# Fitting a minibinder to ribosomal protein bS6

A lone tryptophan projects from a helix of the small ribosomal subunit protein bS6 of Chlamydia pneumoniae, next to a β-strand with backbone groups free for pairing. A 93-residue minibinder was modelled against this site, and its variants were ranked in successive rounds.

Target sequence: MGKKENQLYEGAYVFSVTLSEEARRKALDKVISGITNYGGEIHKIHDQGRKKLAYTIRGAREGYYYFIYFSVSPGAITELWKEYHLNEDLLRFMTLRADSVKEVLEFASLPE

Starting binder: MIIVKINDDEEVIFDPESGMLIKRNKKTDEFEPILASQMLKYDEEKKEIVVILDLQASKKIAEILLKALKKAFKGKKVELKKKDGFYYLIVKL

Co-folded model of the target and the binder:
Amino acid sequence: MGKKENQLYEGAYVFSVTLSEEARRKALDKVISGITNYGGEIHKIHDQGRKKLAYTIRGAREGYYYFIYFSVSPGAITELWKEYHLNEDLLRFMTLRADSVKEVLEFASLPE
Amino acid sequence: MIIVKINDDEEVIFDPESGMLIKRNKKTDEFEPILASQMLKYDEEKKEIVVILDLQASKKIAEILLKALKKAFKGKKVELKKKDGFYYLIVKL
């Protein structure tokens, strides 16, 4: 493991559309708690709404998309990654080292 | 596991099973996760690392990832391509 100095990361998280609104919020809270349990800090959460997926995942063609800027020790990223693989509510997840917090991400209305 | 030399002090480690790119400083023995993605693949025939963005029309995310990969893979060619409405990032080793 590397040093415990916190670094800035960007996370993309896609939840199942089969989750109720309350279950989705609890699932998001679980992701947030995972980060803070490792001494991390949440800087910004972008709720992107429902988005189409490139591939069908377990029968799903859509998911609820969140983009989170957070800081945490680099060593925690490996452990968080393991936790994400065990989380059945997460269809997709991606973590990327970031240089800055993006304050605005455009949110487009879904086509009807 | 694939180890990519960047310079005398730095290398990038790619583990295809875990889907992680980790930067290692060989002088300090520091490891820094750069990218973790379920759609991170290695094409052994072409000697390329490929990241597939499975969200339609997410150009801003693709550009952020492009910048990060270019920074991590100094001296390697990193390309952004769009195919069938989805973005691909390719690191040519």

All structures and outcomes came from computation, and none was measured experimentally. Each variant was compared with the reference, the best design up to that round.

In the starting design, the binder's fourth strand paired with target T95 and R97 and passed beside target W81. A binder loop carrying D54 and L55 reached target A54, Y65 and R92, while the binder's first helix lay over target F67 and L96.

## The paired strand and the nearby loops

Round 1 tested Q38->I, just past the end of the binder's fourth strand. The glutamine had rested against target R92 and F93 and hydrogen-bonded to the F93 backbone. The variant was predicted to bind more weakly than the starting design. It could not be placed reliably on the target, but a likely cause was that an isoleucine side chain cannot supply that hydrogen bond.

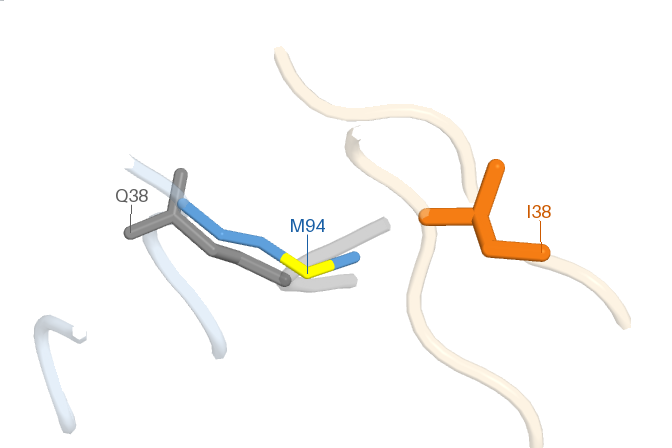
Q38->I near target M94, with the old binder overlaid on the new pose, the old side chain in gray, the new one in orange and the target residue in blue. These views use one predicted model apiece and draw its polar contacts as dashes; the text goes by what most predictions agree on, which may be fewer bonds.

In round 2, D54->N neutralized a binder loop residue that had formed a salt bridge with target R92 and a backbone hydrogen bond with target A54. Predicted binding was essentially unchanged, and the edit was not kept. Asparagine preserved the backbone bond and the packing against both residues, and its backbone also bonded to target Y65. The charge therefore seemed dispensable.

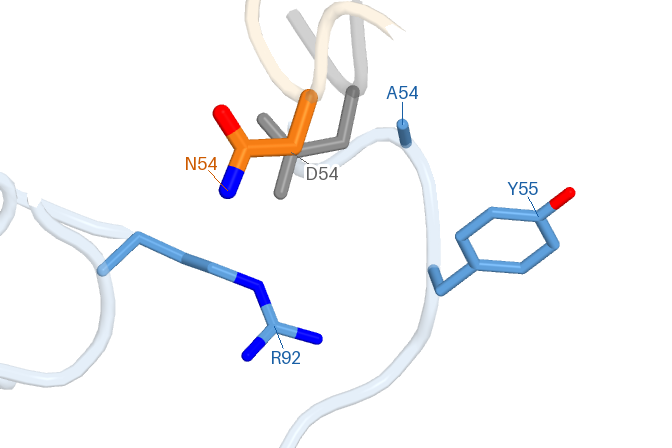
D54->N beside target A54, Y55 and R92.

Round 3 combined L35->Y in the paired strand with K67->H in the first helix. The leucine had covered target M94 and L96, whereas the lysine had only grazed target D99. The pair was predicted to bind about as tightly as the reference, which stayed in place. Both new residues kept the same partners, suggesting that this hydrophobic surface had room for a ring but gained little from it.

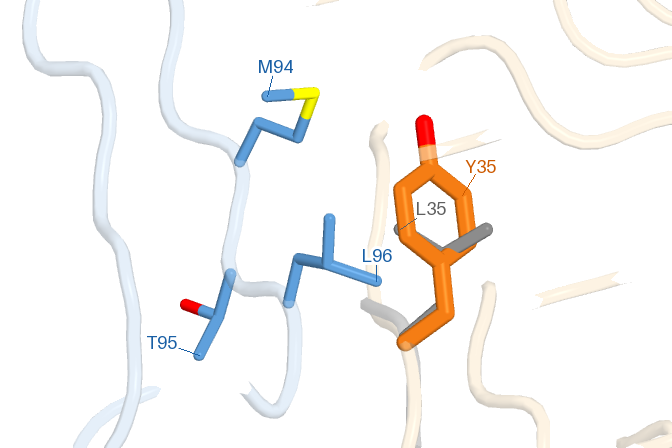
L35->Y over target M94, T95 and L96.

Round 4 introduced A36->L. This strand alanine had sat against target W81 while pairing through its backbone with target T95. Predicted binding weakened, and no dependable model of the complex emerged. Strand pairing fixes the direction of a side chain, so the larger leucine may have been unable to avoid crowding the tryptophan.

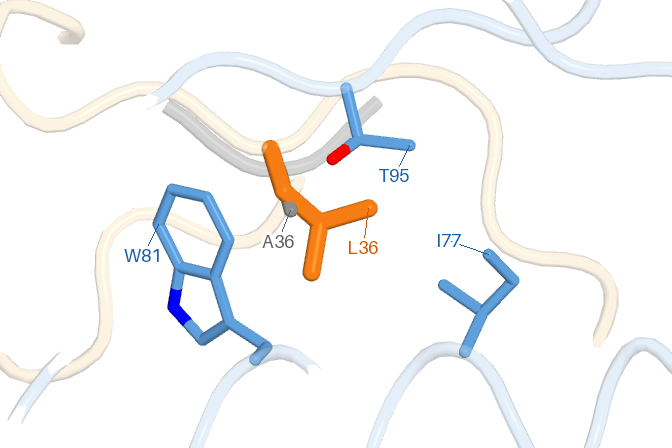
A36->L among target I77, W81 and T95.

The edit in round 5, I34->V, removed one carbon from a strand residue whose backbone had bonded to that of target R97. This variant was predicted to bind more weakly, and its position on the target was uncertain. Valine can make the same backbone bond, so the contacts did not explain the loss.

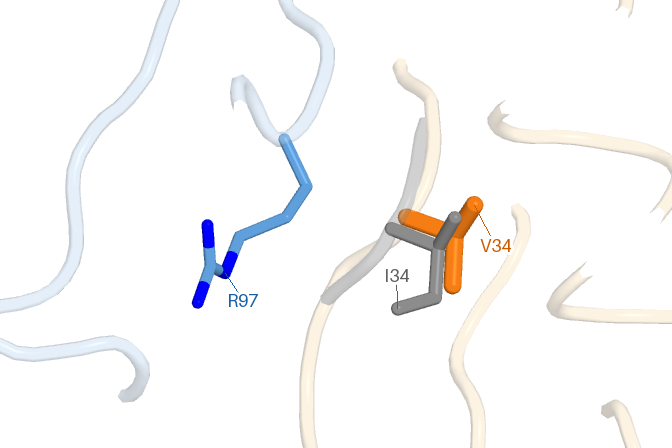
I34->V next to target R97.

Round 6 made the loop edit L55->F, where leucine had leaned on target Y65. The variant was predicted to bind more tightly and became the reference. Phenylalanine kept that contact, while binder D54 gained a hydrogen bond to target Y55 and binder Q56 gained one to the backbone of target K52. The aromatic ring may have fitted the tyrosine better and settled the surrounding loop.

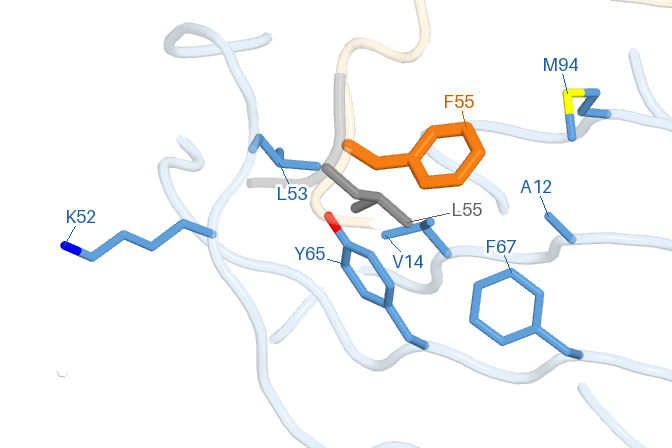
L55->F with target A12, V14, Y65, F67 and their neighbors.

Round 7 joined L35->Y with A36->R, replacing the strand residues that had met target M94 and L96, and target W81 and T95, respectively. Much weaker binding was predicted, with no trustworthy arrangement of the two chains. Since the tyrosine had been tolerated in round 3, suspicion fell on the long, charged arginine beside target W81, although it was not tested alone.

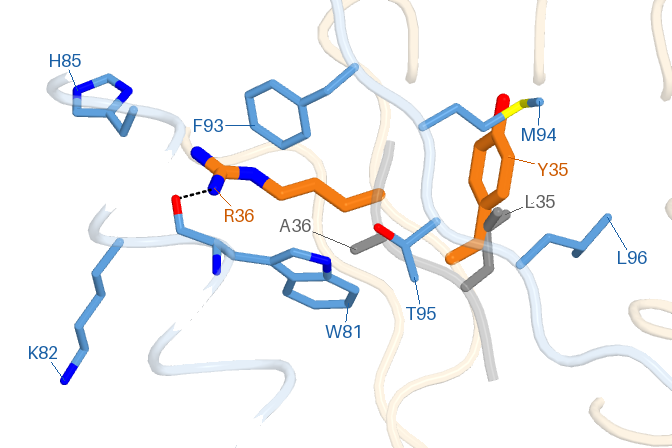
L35->Y and A36->R near target W81, H85, M94 and L96.

In round 8, F31->Y and P33->W enlarged two residues early in the paired strand. Their backbones had bonded to target K4 and Y9, respectively, and the proline had nestled against target P74 and I77. The variant was predicted to bind far more weakly. Its contacts could not be assigned with confidence. Tryptophan was plausibly too bulky for the proline's place against the target helix, but the tyrosine could also have contributed.

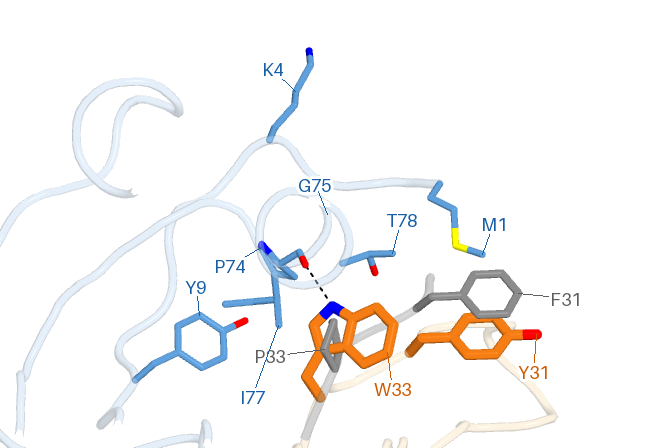
F31->Y and P33->W near target K4, Y9, P74 and I77.

Round 9 paired Q38->I with Q56->E. Binder Q38 had bonded to the backbone of target F93, and binder Q56, in a loop, had hydrogen-bonded to target K52, Y65 and S109. The prediction was for weaker binding, and the geometry remained unresolved. Losing the Q38 amide could have accounted for this, as in round 1, so the effect of the glutamate was unclear.

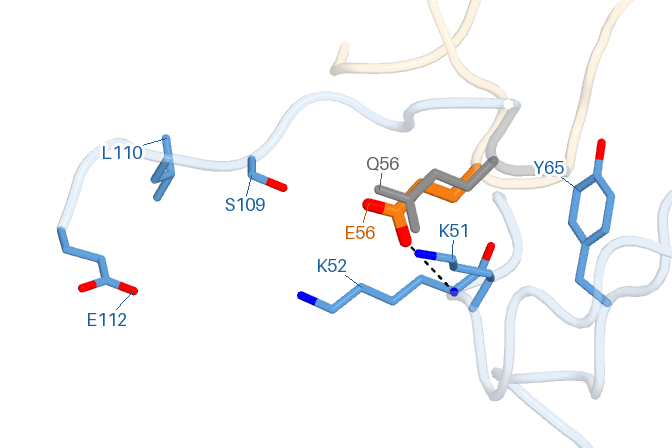
Q56->E among target K51, K52, Y65 and S109.

Round 10 combined Q38->I with L35->H, exchanging both the glutamine beside target R92 and F93 and the leucine over target M94 and L96. Predicted binding fell sharply, and the binder had no reliable placement. Polar histidine may have suited the hydrophobic patch less well than leucine or the larger ring of tyrosine, compounding the lost hydrogen bond.

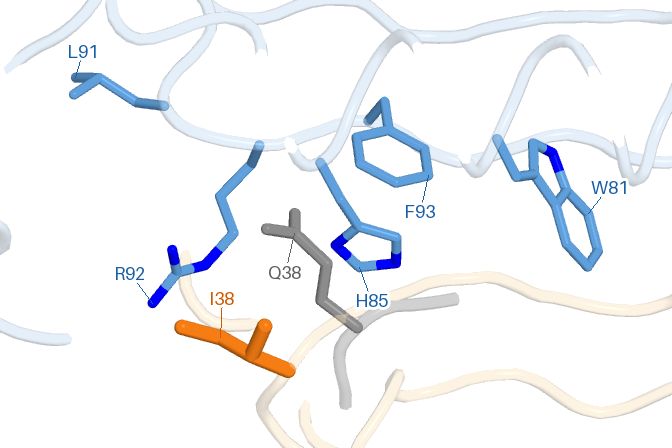
Q38->I near target W81, L91, R92 and F93.

## The first helix and the adjoining contacts

Round 11 tested S58->D in the loop leading into the binder's first helix, where serine had touched target F107. The edit made no appreciable difference to predicted binding and was set aside. Aspartate kept the contact and added a hydrogen bond to the target F107 backbone, but binder D54 lost its bond to target Y55. Such gains and losses may have cancelled.

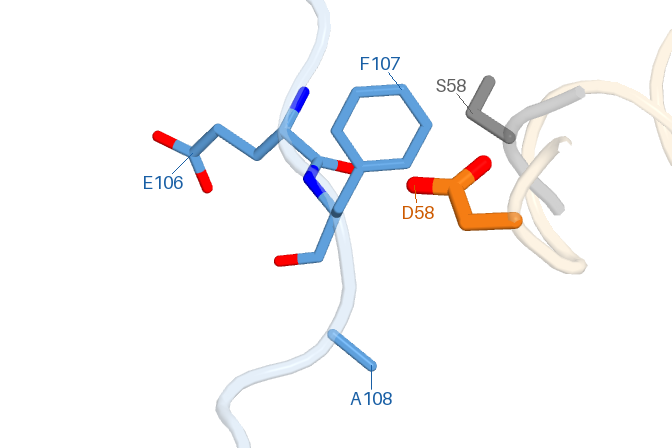
S58->D beside target E106, F107 and A108.

Round 12 brought together D54->L and F86->L. The aspartate had bonded to target A54, Y55 and R92, and the phenylalanine, on the binder's eighth strand, had lain against target L53 and A54. Predicted binding held level, so the reference stood. Binder L54 retained the backbone bond to target A54 and the packing against target Y55 and R92, while binder L86 met target A54 and Y55. Nonpolar contact may have made up for the missing polar bonds.

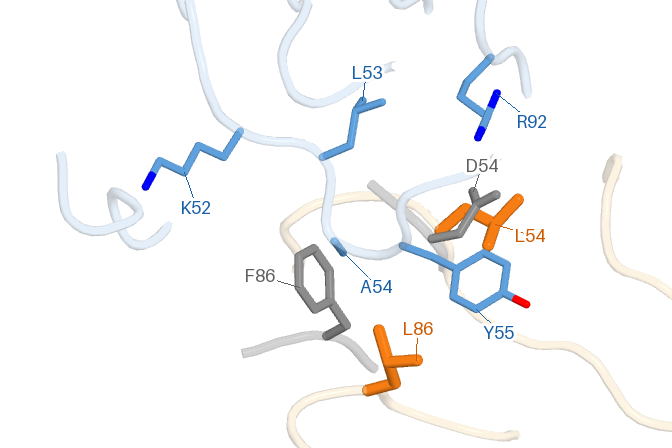
D54->L and F86->L around target L53, A54, Y55 and R92.

In round 13, A57->I in the loop accompanied L65->Y in the helix. The alanine had scarcely reached target F107, and the leucine had rested on target L96. This variant was predicted to bind far more tightly, and both edits passed into the reference.

Binder I57 now packed against target F107, as did binder I61. The new tyrosine spanned target M94 and L96 and hydrogen-bonded to target E10. A ring tipped with a hydroxyl probably suited this hydrophobic patch bordered by a carboxylate, although the gain could not be divided between the two edits.

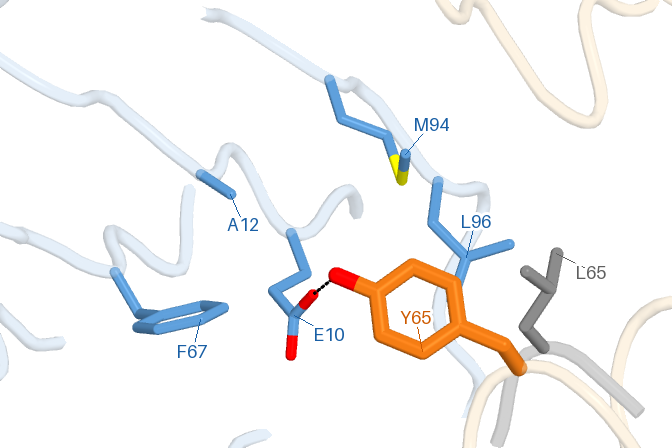
L65->Y with target E10, A12, F67, M94 and L96.

## Around the tryptophan and across the sheet

Round 14 placed aromatic residues on the binder's third and fourth strands through M20->Y and A36->W. The methionine had touched target T78 and W81, and the alanine had contacted target W81 and T95. The variant was predicted to bind much more weakly.

Binder Y20 kept the methionine's partners, and W36 extended to target Y9 and I77. However, binder P33 lost its backbone bond to target Y9 and its packing on I77, and binder S18 lost its bond to target W81. The added bulk apparently displaced existing contacts, in keeping with the other enlargements of A36.

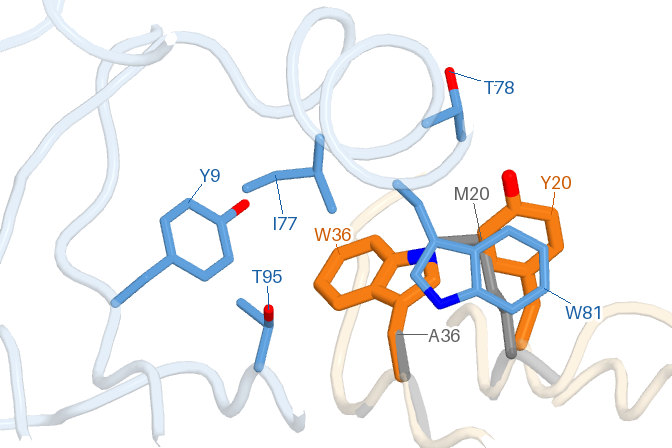
M20->Y and A36->W around target Y9, I77, T78, W81 and T95.

Round 15 altered both ends of the paired strand with F31->V and S37->W. The phenylalanine had only brushed target K4 and P74, while the serine had touched target M94. Tighter binding was predicted, and this design took over as the reference. Valine remained peripheral, whereas tryptophan spread across target R92, F93 and M94, and binder Q38 gained a bond to the backbone of target L91. The broad indole ring was the likelier contributor, though neither edit was isolated.

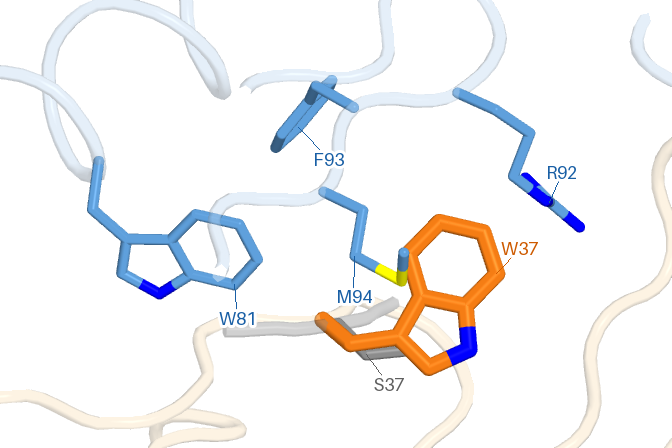
S37->W beside target W81, R92, F93 and M94.

Round 16 coupled D54->I with K59->N. The aspartate had engaged target A54, Y55 and R92, and the helix lysine had made only glancing contact with target E112. Predicted binding was far weaker. Isoleucine kept the backbone bond to target A54, but asparagine found no stable partner, and binder Q56 lost its backbone pairing with target K52.

Because asparagine and leucine had been tolerated at binder position 54, the missing salt bridge alone was a poor explanation. The β-branched isoleucine may have strained the loop, or the lysine may have mattered more than its contacts suggested.

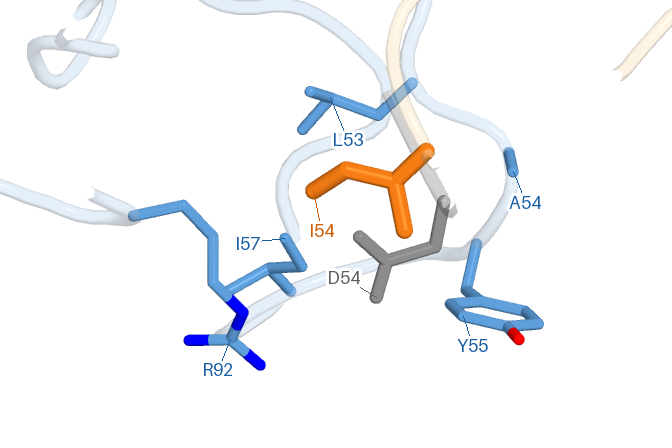
D54->I among target L53, A54, Y55, I57 and R92.

Round 17 tested P33->S with S58->L. The proline had fitted against target P74 and I77, and the serine had touched target F107 and bonded to the backbone of target E106. Together the edits were predicted to weaken binding greatly. Binder S33 retained only target I77, while L58 left its former partners and barely reached target Q48 and K51. Either loss could have been responsible, since serine lacks proline's compact ring and leucine lacks a hydrogen-bonding side chain.

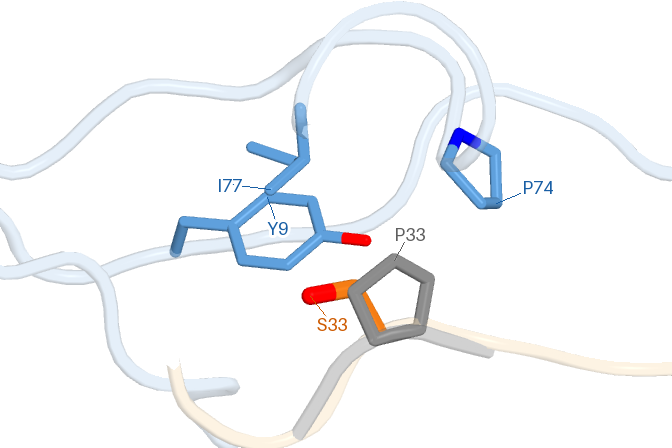
P33->S near target Y9, P74 and I77.

In round 18, R24->Y changed a third-strand residue with no persistent target contact, and F86->I replaced the ring lying on target L53 and A54. The variant was predicted to bind about as well as the reference, and neither edit was retained. The tyrosine likewise found no lasting partner, and the isoleucine met target A54 and Y55, as leucine had in round 12. This target loop appeared to accept several hydrophobic shapes.

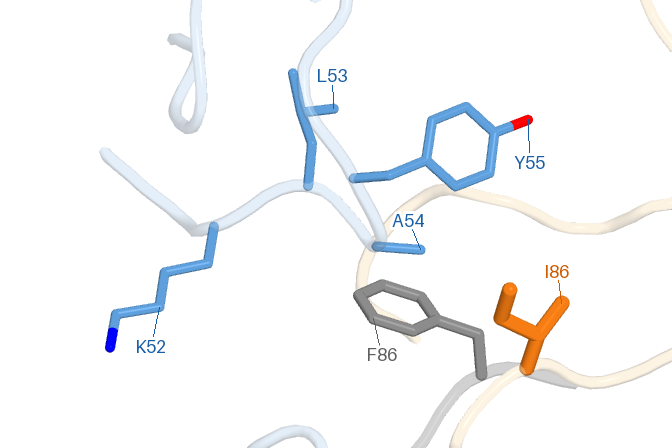
F86->I beside target K52, L53, A54 and Y55.

## The interface as a whole

The best design was the reference from round 15, which carried F31->V, S37->W, L55->F, A57->I and L65->Y. It was predicted to bind far more tightly than the starting design, and its interface was modelled with confidence.

Final binder: MIIVKINDDEEVIFDPESGMLIKRNKKTDEVEPILAWQMLKYDEEKKEIVVILDFQISKKIAEIYLKALKKAFKGKKVELKKKDGFYYLIVKL

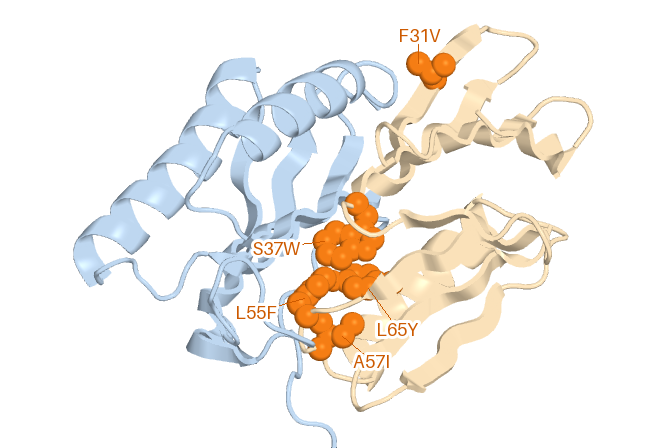
The final complex, with the target in pale blue, the binder in pale orange and the side chains that differ from the start as orange spheres.

The predictions favored a binder strand paired with target T95 and R97, with particular side chains along it: proline at 33 against the target helix, isoleucine at 34, a small alanine at 36 beside target W81, and glutamine at 38 to bond to the target backbone. Binder position 35 accepted leucine or tyrosine.

Around that strand, the favored designs placed aromatic residues on the target's sheet. Binder F55, the only gain isolated by a single edit, lay against target A12, V14, Y65 and F67 in the final model. Binder W37 covered target R92 through M94, and binder Y65 combined packing on target M94 and L96 with a bond to target E10. These two arrived with V31 and I57, respectively. There was more latitude at binder position 54, which tolerated asparagine or leucine, at 58, which took serine or aspartate, and at 86, which took several hydrophobic residues.

The predictions argued against enlarging binder A36, shortening I34 to valine or exchanging the Q38 amide for isoleucine. On the less certain evidence of paired edits, they also disfavored replacing binder P33 or introducing histidine at 35, isoleucine at 54 or leucine at 58. Added bulk was best placed across the target's sheet and kept out of the narrow space beside its tryptophan.